Interviewer: The target is an ABM domain-containing protein from Aureimonas: MLHLIASLRIKPGTGAKVVAAATPCILATRREEGCLRYEMFIDPMDETNVVFVEEWENRELLGRHIETPHVAAWHAAGKPYILSEKVEVIYPERTELLSS

The starting antibody Fv, numbered sequentially along each chain, is: VH: EVQLAESGGGLVQPGGSLRLSCAASGFKVSDYAMHWVRQVTGNGLEWVSTIKVGGKTYYSDSVKGRFTVSRENAKNALFLQINGLRAGDTAVYYCARLELIGFLLKELWGRGTLVTVSS VL: DIQMTQSPSSLSASLGDRVTITCRASQTVDYFLNWYQQKPGKAPKLLIYGADYKAIGVPSRFSGSGSGTDFTLTISSLQPEDFATYYCQQFYLTSPLTFGQGTRLEIK

Predicted complex (target, then binder):
Amino acid sequence: MLHLIASLRIKPGTGAKVVAAATPCILATRREEGCLRYEMFIDPMDETNVVFVEEWENRELLGRHIETPHVAAWHAAGKPYILSEKVEVIYPERTELLSS
Amino acid sequence: EVQLAESGGGLVQPGGSLRLSCAASGFKVSDYAMHWVRQVTGNGLEWVSTIKVGGKTYYSDSVKGRFTVSRENAKNALFLQINGLRAGDTAVYYCARLELIGFLLKELWGRGTLVTVSS
Amino acid sequence: DIQMTQSPSSLSASLGDRVTITCRASQTVDYFLNWYQQKPGKAPKLLIYGADYKAIGVPSRFSGSGSGTDFTLTISSLQPEDFATYYCQQFYLTSPLTFGQGTRLEIK
């Protein structure tokens, strides 16, 4: 199991366009094998700060996801609004659940 | 360090066969789409074959039916079986990993292995 | 297969010149277009990905533009180390990956 955090900086005022561009990818990704979590968030204190929080069963299934048409479509549709991106893949040593 | 290293090239007669290997270090080949690309001396780059994460394979028309791409997870290696070799198959053969993560492309190339087909 | 056509196939230019190389796809590849630099005896090196993003460590004099079928690589002020062959390459949705035939850039 792994986590992925994609941190995006978007053009000011384009949040709705980014949401529209990403929505088909989000919906399709949630139906993929191995997708345990796939959520997009916008920082309420900074509209240019957008984060995807993902969880995948393993690296191979993340690899299959990267190859899908809906990921390619998201990149094509979102590209005009994305200023920068950082993607981190995190393999936790351990996870403690303090509350549920 | 993430690296690719090709081997198995050499001199072969027309109609002969070779098995090219690409050893990977620093990552699992099963986690990525992997590619073979060749370059004839004095000519441009030509895509040869792809094996996708799920194992589906693709070939250029020029090699279809003669070449077979595979990988062996226990060896963490990519292979290209090249059969029915012709003079036009003489080239440096590269293995490559090309991955688009978000909007960032990450590339990795080996140094290449030379295949020479001579009569 | 998507065909990639580069223009020109070779060119000579002086140090400090602005150089433009074009690439045309036989059908749309959206933004899925890379540019590579290759020096003799070396593997290709990625310069530009996604039509206009610079790869890590690529000098600011390199830039890419275009979308759909028509793409351009620009070197704003040619330097001696820019002597090389340049390739465009598409990686649109489906295999195969295809390369342009290359543009050989000669300095002086």

Designer: Every structure and effect on binding here is a computed prediction, not a measurement.

Interviewer: The first design has heavy-chain S30I and G102N with light-chain F32P. S30 grazes target E60, G102's backbone hydrogen-bonds to target H75, and F32 rests on target A72 and H75. Any binding penalty?

Designer: Yes, a large predicted one. N102 adds hydrogen bonds to target W74 and E85, but I30 and P32 hold no lasting contact. Losing the aromatic ring may outweigh the new bonds.

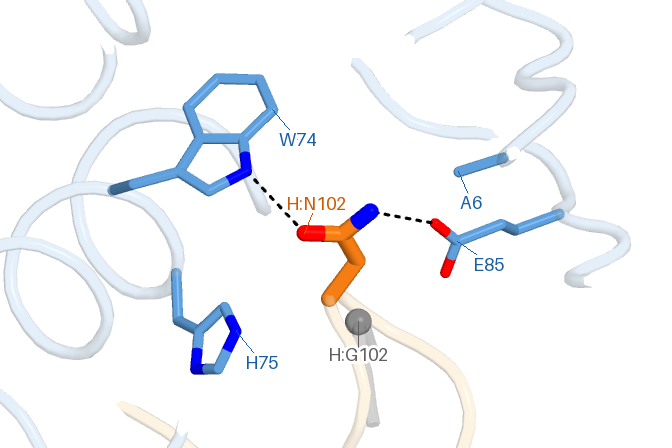
Heavy-chain G102N near target W74, H75 and E85, with old in gray, new in orange and target in blue. Only one of the repeated predictions is pictured each time, with dashes for its possible hydrogen bonds; the text goes by what most predictions agree on, which may be fewer bonds.

Interviewer: Heavy-chain F103 meets target H75, K79, I82 and E85. Light-chain G50's backbone bonds to target K79, and light-chain L93 touches target P69 and A72. Is binding worse or better with F103R, G50W and L93S?

Designer: Worse, the prediction says. W50 reaches target H75 and K79, but R103 lets go of both and S93 disengages. Lost hydrophobic packing may be the cost.

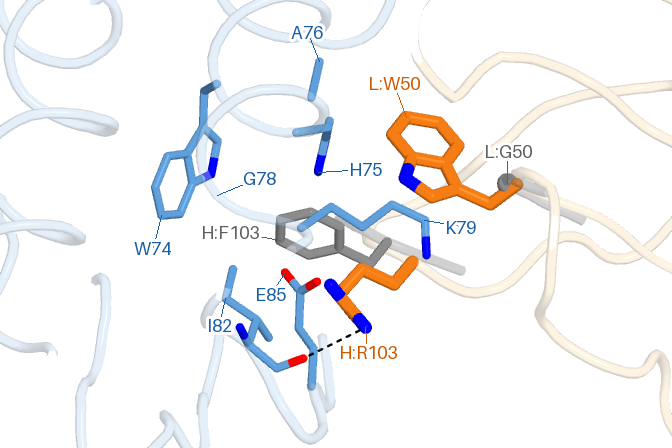
Heavy-chain F103R and light-chain G50W near target H75, K79, I82 and E85.

Interviewer: Are heavy-chain S30R and light-chain F32V and D52H harmful or helpful? S30 skims target E60, F32 covers target A72 and H75, and D52 salt-bridges target K79.

Designer: Very harmful as modelled, with no reliable pose. Shrinking the ring and removing the negative charge are both suspects.

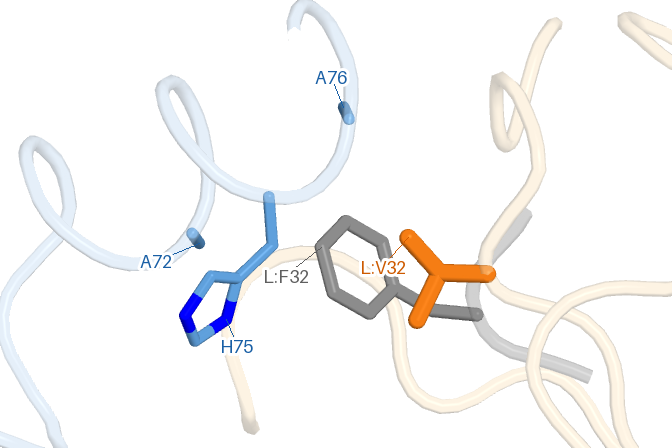
Light-chain F32V near target A72, H75 and A76.

Interviewer: Heavy-chain G54 brushes target R64, and heavy-chain I101 sits against target I66 and V87. Any penalty from G54T and I101L?

Designer: None; it's a predicted bonus, and this becomes the parent. T54 leans on target R64, while L101 keeps only target I66. Threonine plausibly offers the arginine a surface glycine lacks, though neither swap is isolated.

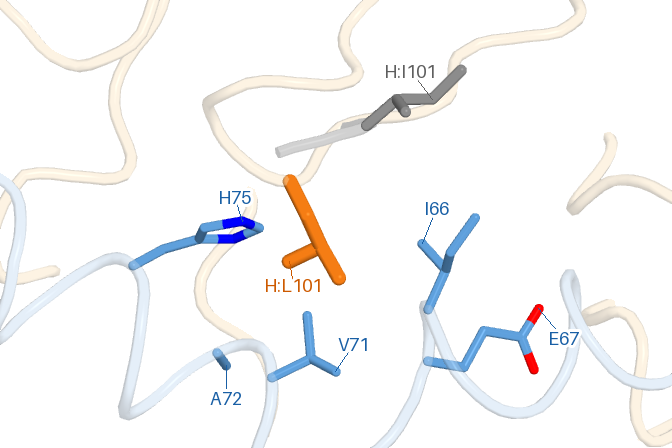
Heavy-chain I101L near target I66 and H75, with the old binder laid onto the new pose.

Interviewer: Does binding get worse or better with heavy-chain Y32L and L101F plus light-chain D30N? The old residues touch target R59, I66 and, faintly, A76, respectively.

Designer: Far worse, by prediction. No dependable pose emerges, so contacts can't explain it.

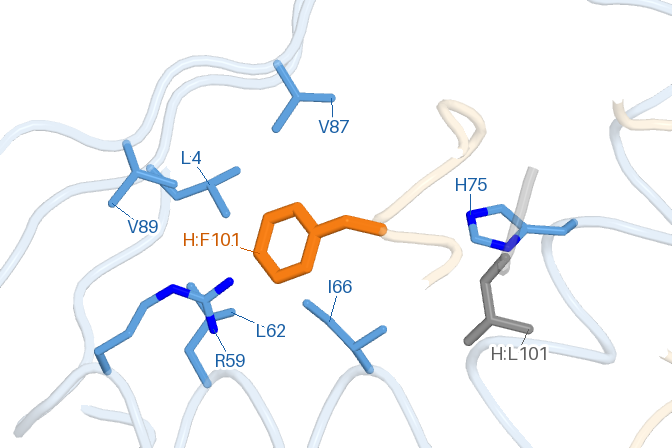
Heavy-chain L101F laid onto the parent's pose, near target I66, V87 and V89.

Interviewer: Heavy-chain Y32 lies against target R59, while heavy-chain S30 and L104 just reach target E60 and E85. Are S30K, Y32N and L104S harmful or helpful?

Designer: Predicted to be very harmful. K30 and N32 find no stable partner, and S104 stays marginal. Losing tyrosine's broad face against the arginine may matter most.

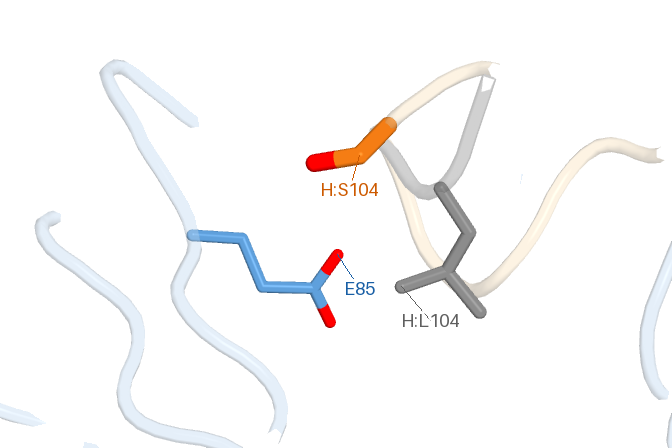
Heavy-chain L104S near target E85, with the old binder laid onto the new pose.

Interviewer: Any penalty from heavy-chain Y32W and A33N with light-chain G50D? Y32 contacts target R59, while A33 and G50 graze target E67 and K79.

Designer: Yes, a steep computed penalty, and the antibody's placement is uncertain. All three residues grow, so crowding is possible.

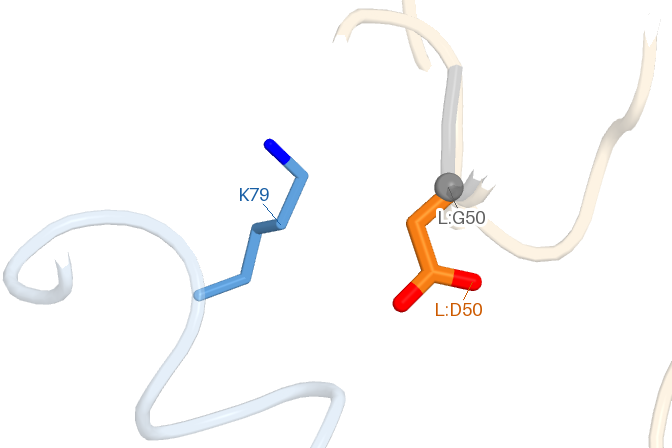
Light-chain G50D laid onto the parent's pose, near target K79.

Interviewer: Heavy-chain V53 nestles among target E60, G63, R64 and E67, its backbone bonding to E67. Light-chain Y31 rests on target K79. Worse or better with V53L and Y31I?

Designer: Much worse is expected, with no trustworthy pose. Leucine may be too long for that spot on the helix, or the tyrosine ring may be missed.

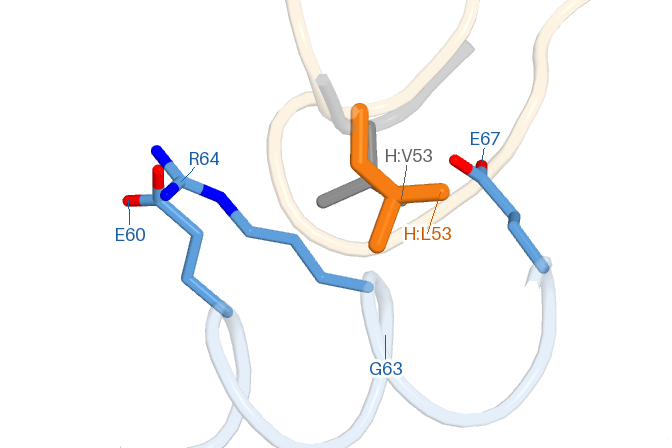
Heavy-chain V53L laid onto the parent's pose, near target E60, G63, R64 and E67.

Interviewer: Are heavy-chain A33G, L100Y and L104I harmful or helpful? A33 and L104 skim target E67 and E85, and L100 has no consistent contact.

Designer: Helpful as modelled, making this the parent. G33's backbone hydrogen-bonds to target E67, perhaps because dropping the methyl lets the carboxylate approach. Y100 meets target H75, which could also contribute, while I104 stays peripheral.

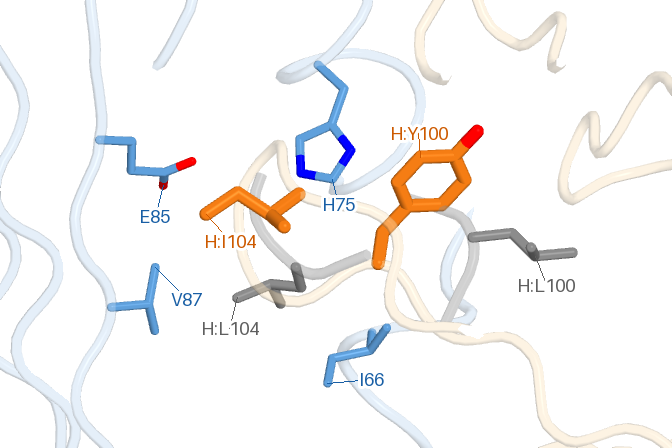
Heavy-chain L100Y and L104I near target I66, H75 and E85.

Interviewer: Any penalty from light-chain D30Y, Y92N and L93G? D30 touches target A76, L93 touches target A72, and Y92 has no regular partner.

Designer: Yes, a large one is predicted. Y30 keeps target A76, while N92 and G93 only brush target A72 and E67. Heavy-chain E99 now approaches target E67, suggesting charge repulsion, and heavy-chain Y32 loses a hydrogen bond to target R59.

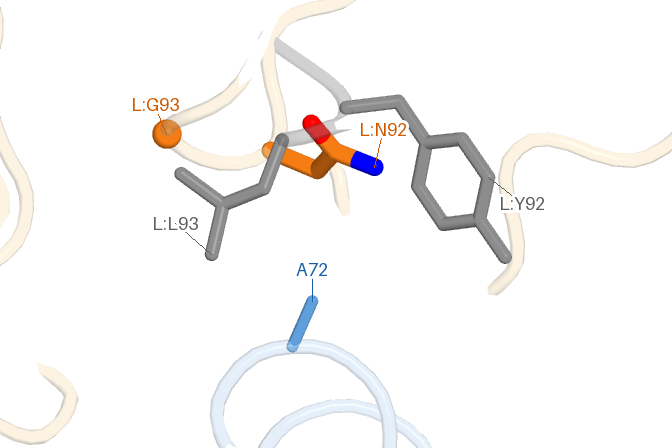
Light-chain L93G and Y92N near target A72, with the old binder laid onto the new pose.

Interviewer: Is binding worse or better with heavy-chain T54R and light-chain D52Y and L93Y? T54 meets target R64, D52 pairs with target K79, and L93 contacts target A72.

Designer: Far worse in the prediction, which settles on no clear pose. Removing the salt bridge or placing arginine beside arginine could be responsible.

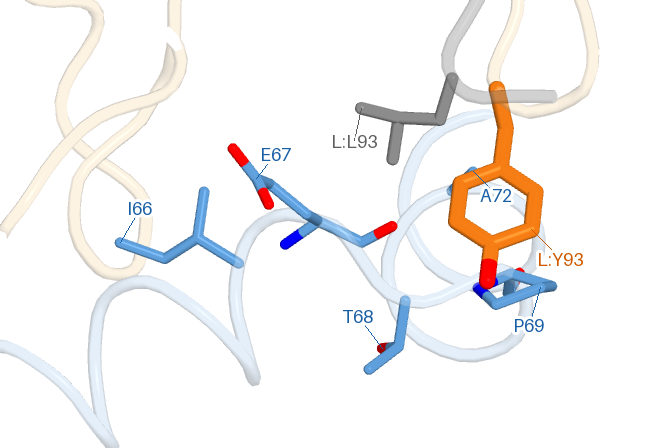
Light-chain L93Y laid onto the parent's pose, near target E67, P69 and A72.

Interviewer: Heavy-chain L101 now touches target V87, light-chain D30 meets target A76, and light-chain Y31 covers target K79 and P80. Do L101M, D30F and Y31E harm or help?

Designer: They harm predicted binding greatly. M101 shifts to target I66, F30 keeps target A76, and E31 retains only target K79. Glutamate probably replaces the ring's flat surface poorly, and heavy-chain E99 again nears target E67.

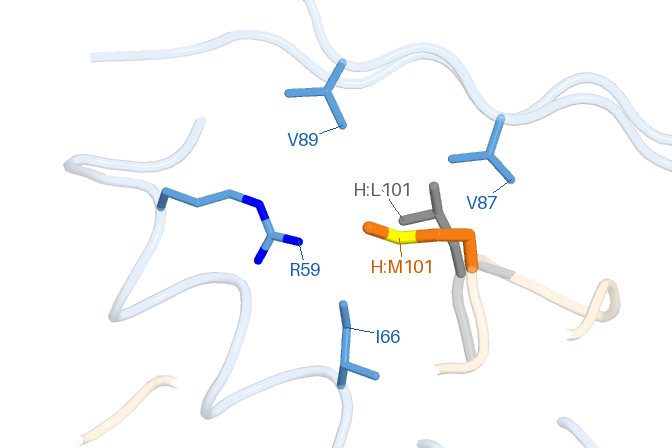
Heavy-chain L101M near target I66, V87 and V89.

Interviewer: Any penalty from heavy-chain S30K, G33H and V53W? S30 grazes target E60, the G33 and V53 backbones bond to target E67, and V53 fits against that helix.

Designer: Yes, a severe computed one, without a credible pose. Large rings probably can't fit where the backbone approaches so closely.

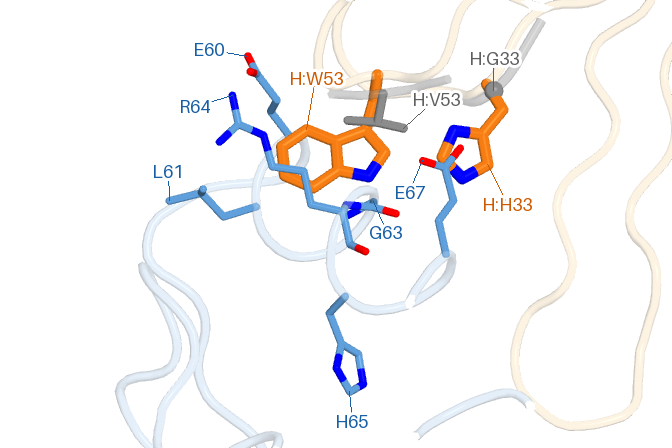
Heavy-chain V53W and G33H laid onto the parent's pose, near target G63, R64 and E67.

Interviewer: Worse or better with light-chain Y92N, L93G and T94V? Y92 lacks a steady partner, L93 touches target A72, and T94 touches target P69.

Designer: Better, by prediction, so this becomes the parent. N92 and G93 make only glancing contacts, V94 sits on target P69, and light-chain F32 gains target A76. The same two swaps fare badly alongside D30Y, so nonpolar valine may suit the proline, D30Y may be costly, or both.

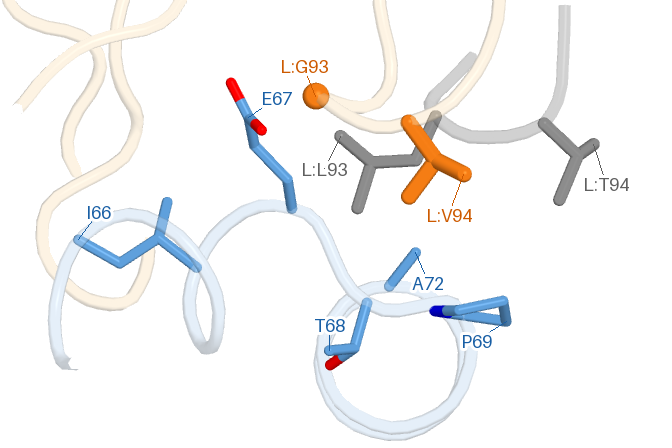
Light-chain L93G and T94V near target E67, P69 and A72.

Interviewer: Are light-chain Y31E and N92Y harmful or helpful? Y31 lies over target K79 and P80, and N92 skims target A72.

Designer: Very harmful as modelled. Y92 gains packing with target A72 and H75 and a hydrogen bond to H75, but E31 again loses target P80. That repetition points toward Y31E without isolating it.

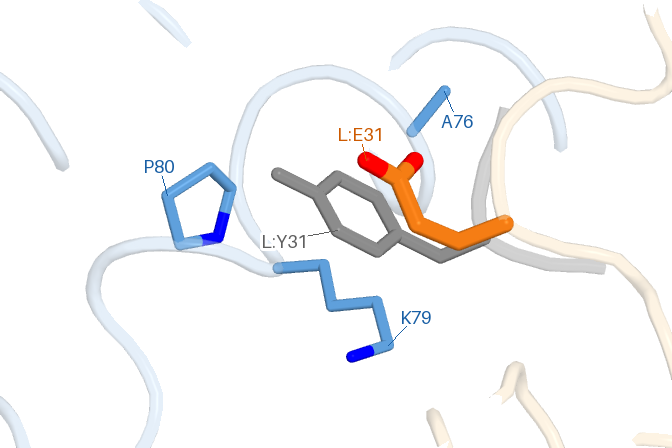
Light-chain Y31E near target A76, K79 and P80.

Interviewer: Which design is best overall?

Designer: The one carrying heavy-chain A33G, G54T, L100Y, I101L and L104I with light-chain Y92N, L93G and T94V. It is predicted to bind far better than the start: VH: EVQLAESGGGLVQPGGSLRLSCAASGFKVSDYGMHWVRQVTGNGLEWVSTIKVTGKTYYSDSVKGRFTVSRENAKNALFLQINGLRAGDTAVYYCARLEYLGFILKELWGRGTLVTVSS VL: DIQMTQSPSSLSASLGDRVTITCRASQTVDYFLNWYQQKPGKAPKLLIYGADYKAIGVPSRFSGSGSGTDFTLTISSLQPEDFATYYCQQFNGVSPLTFGQGTRLEIK

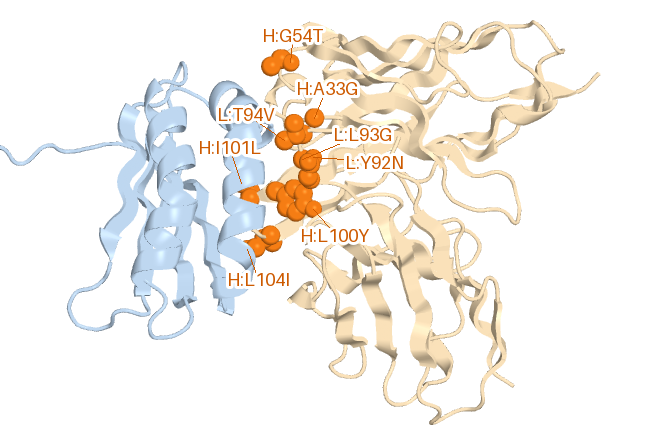
The final complex, target pale blue and binder pale orange, with changed side chains as orange spheres.

Interviewer: What does this target want from a binder?

Designer: The predictions favor aromatic rings along its helices: heavy-chain Y32 on target R59, heavy-chain F103 and light-chain F32 around target H75, and light-chain Y31 over target K79 and P80. They keep salt bridges from heavy-chain E99 to target R59 and light-chain D52 to target K79.

They also favor compact residues where the fit is close: heavy-chain G33, V53 and T54 around target R64 and E67, and light-chain V94 on target P69. Because the swaps come in groups, each preference is an inference, but the predictions argue against bulk at heavy-chain 33 and 53, stripping those rings, or removing light-chain D52's charge.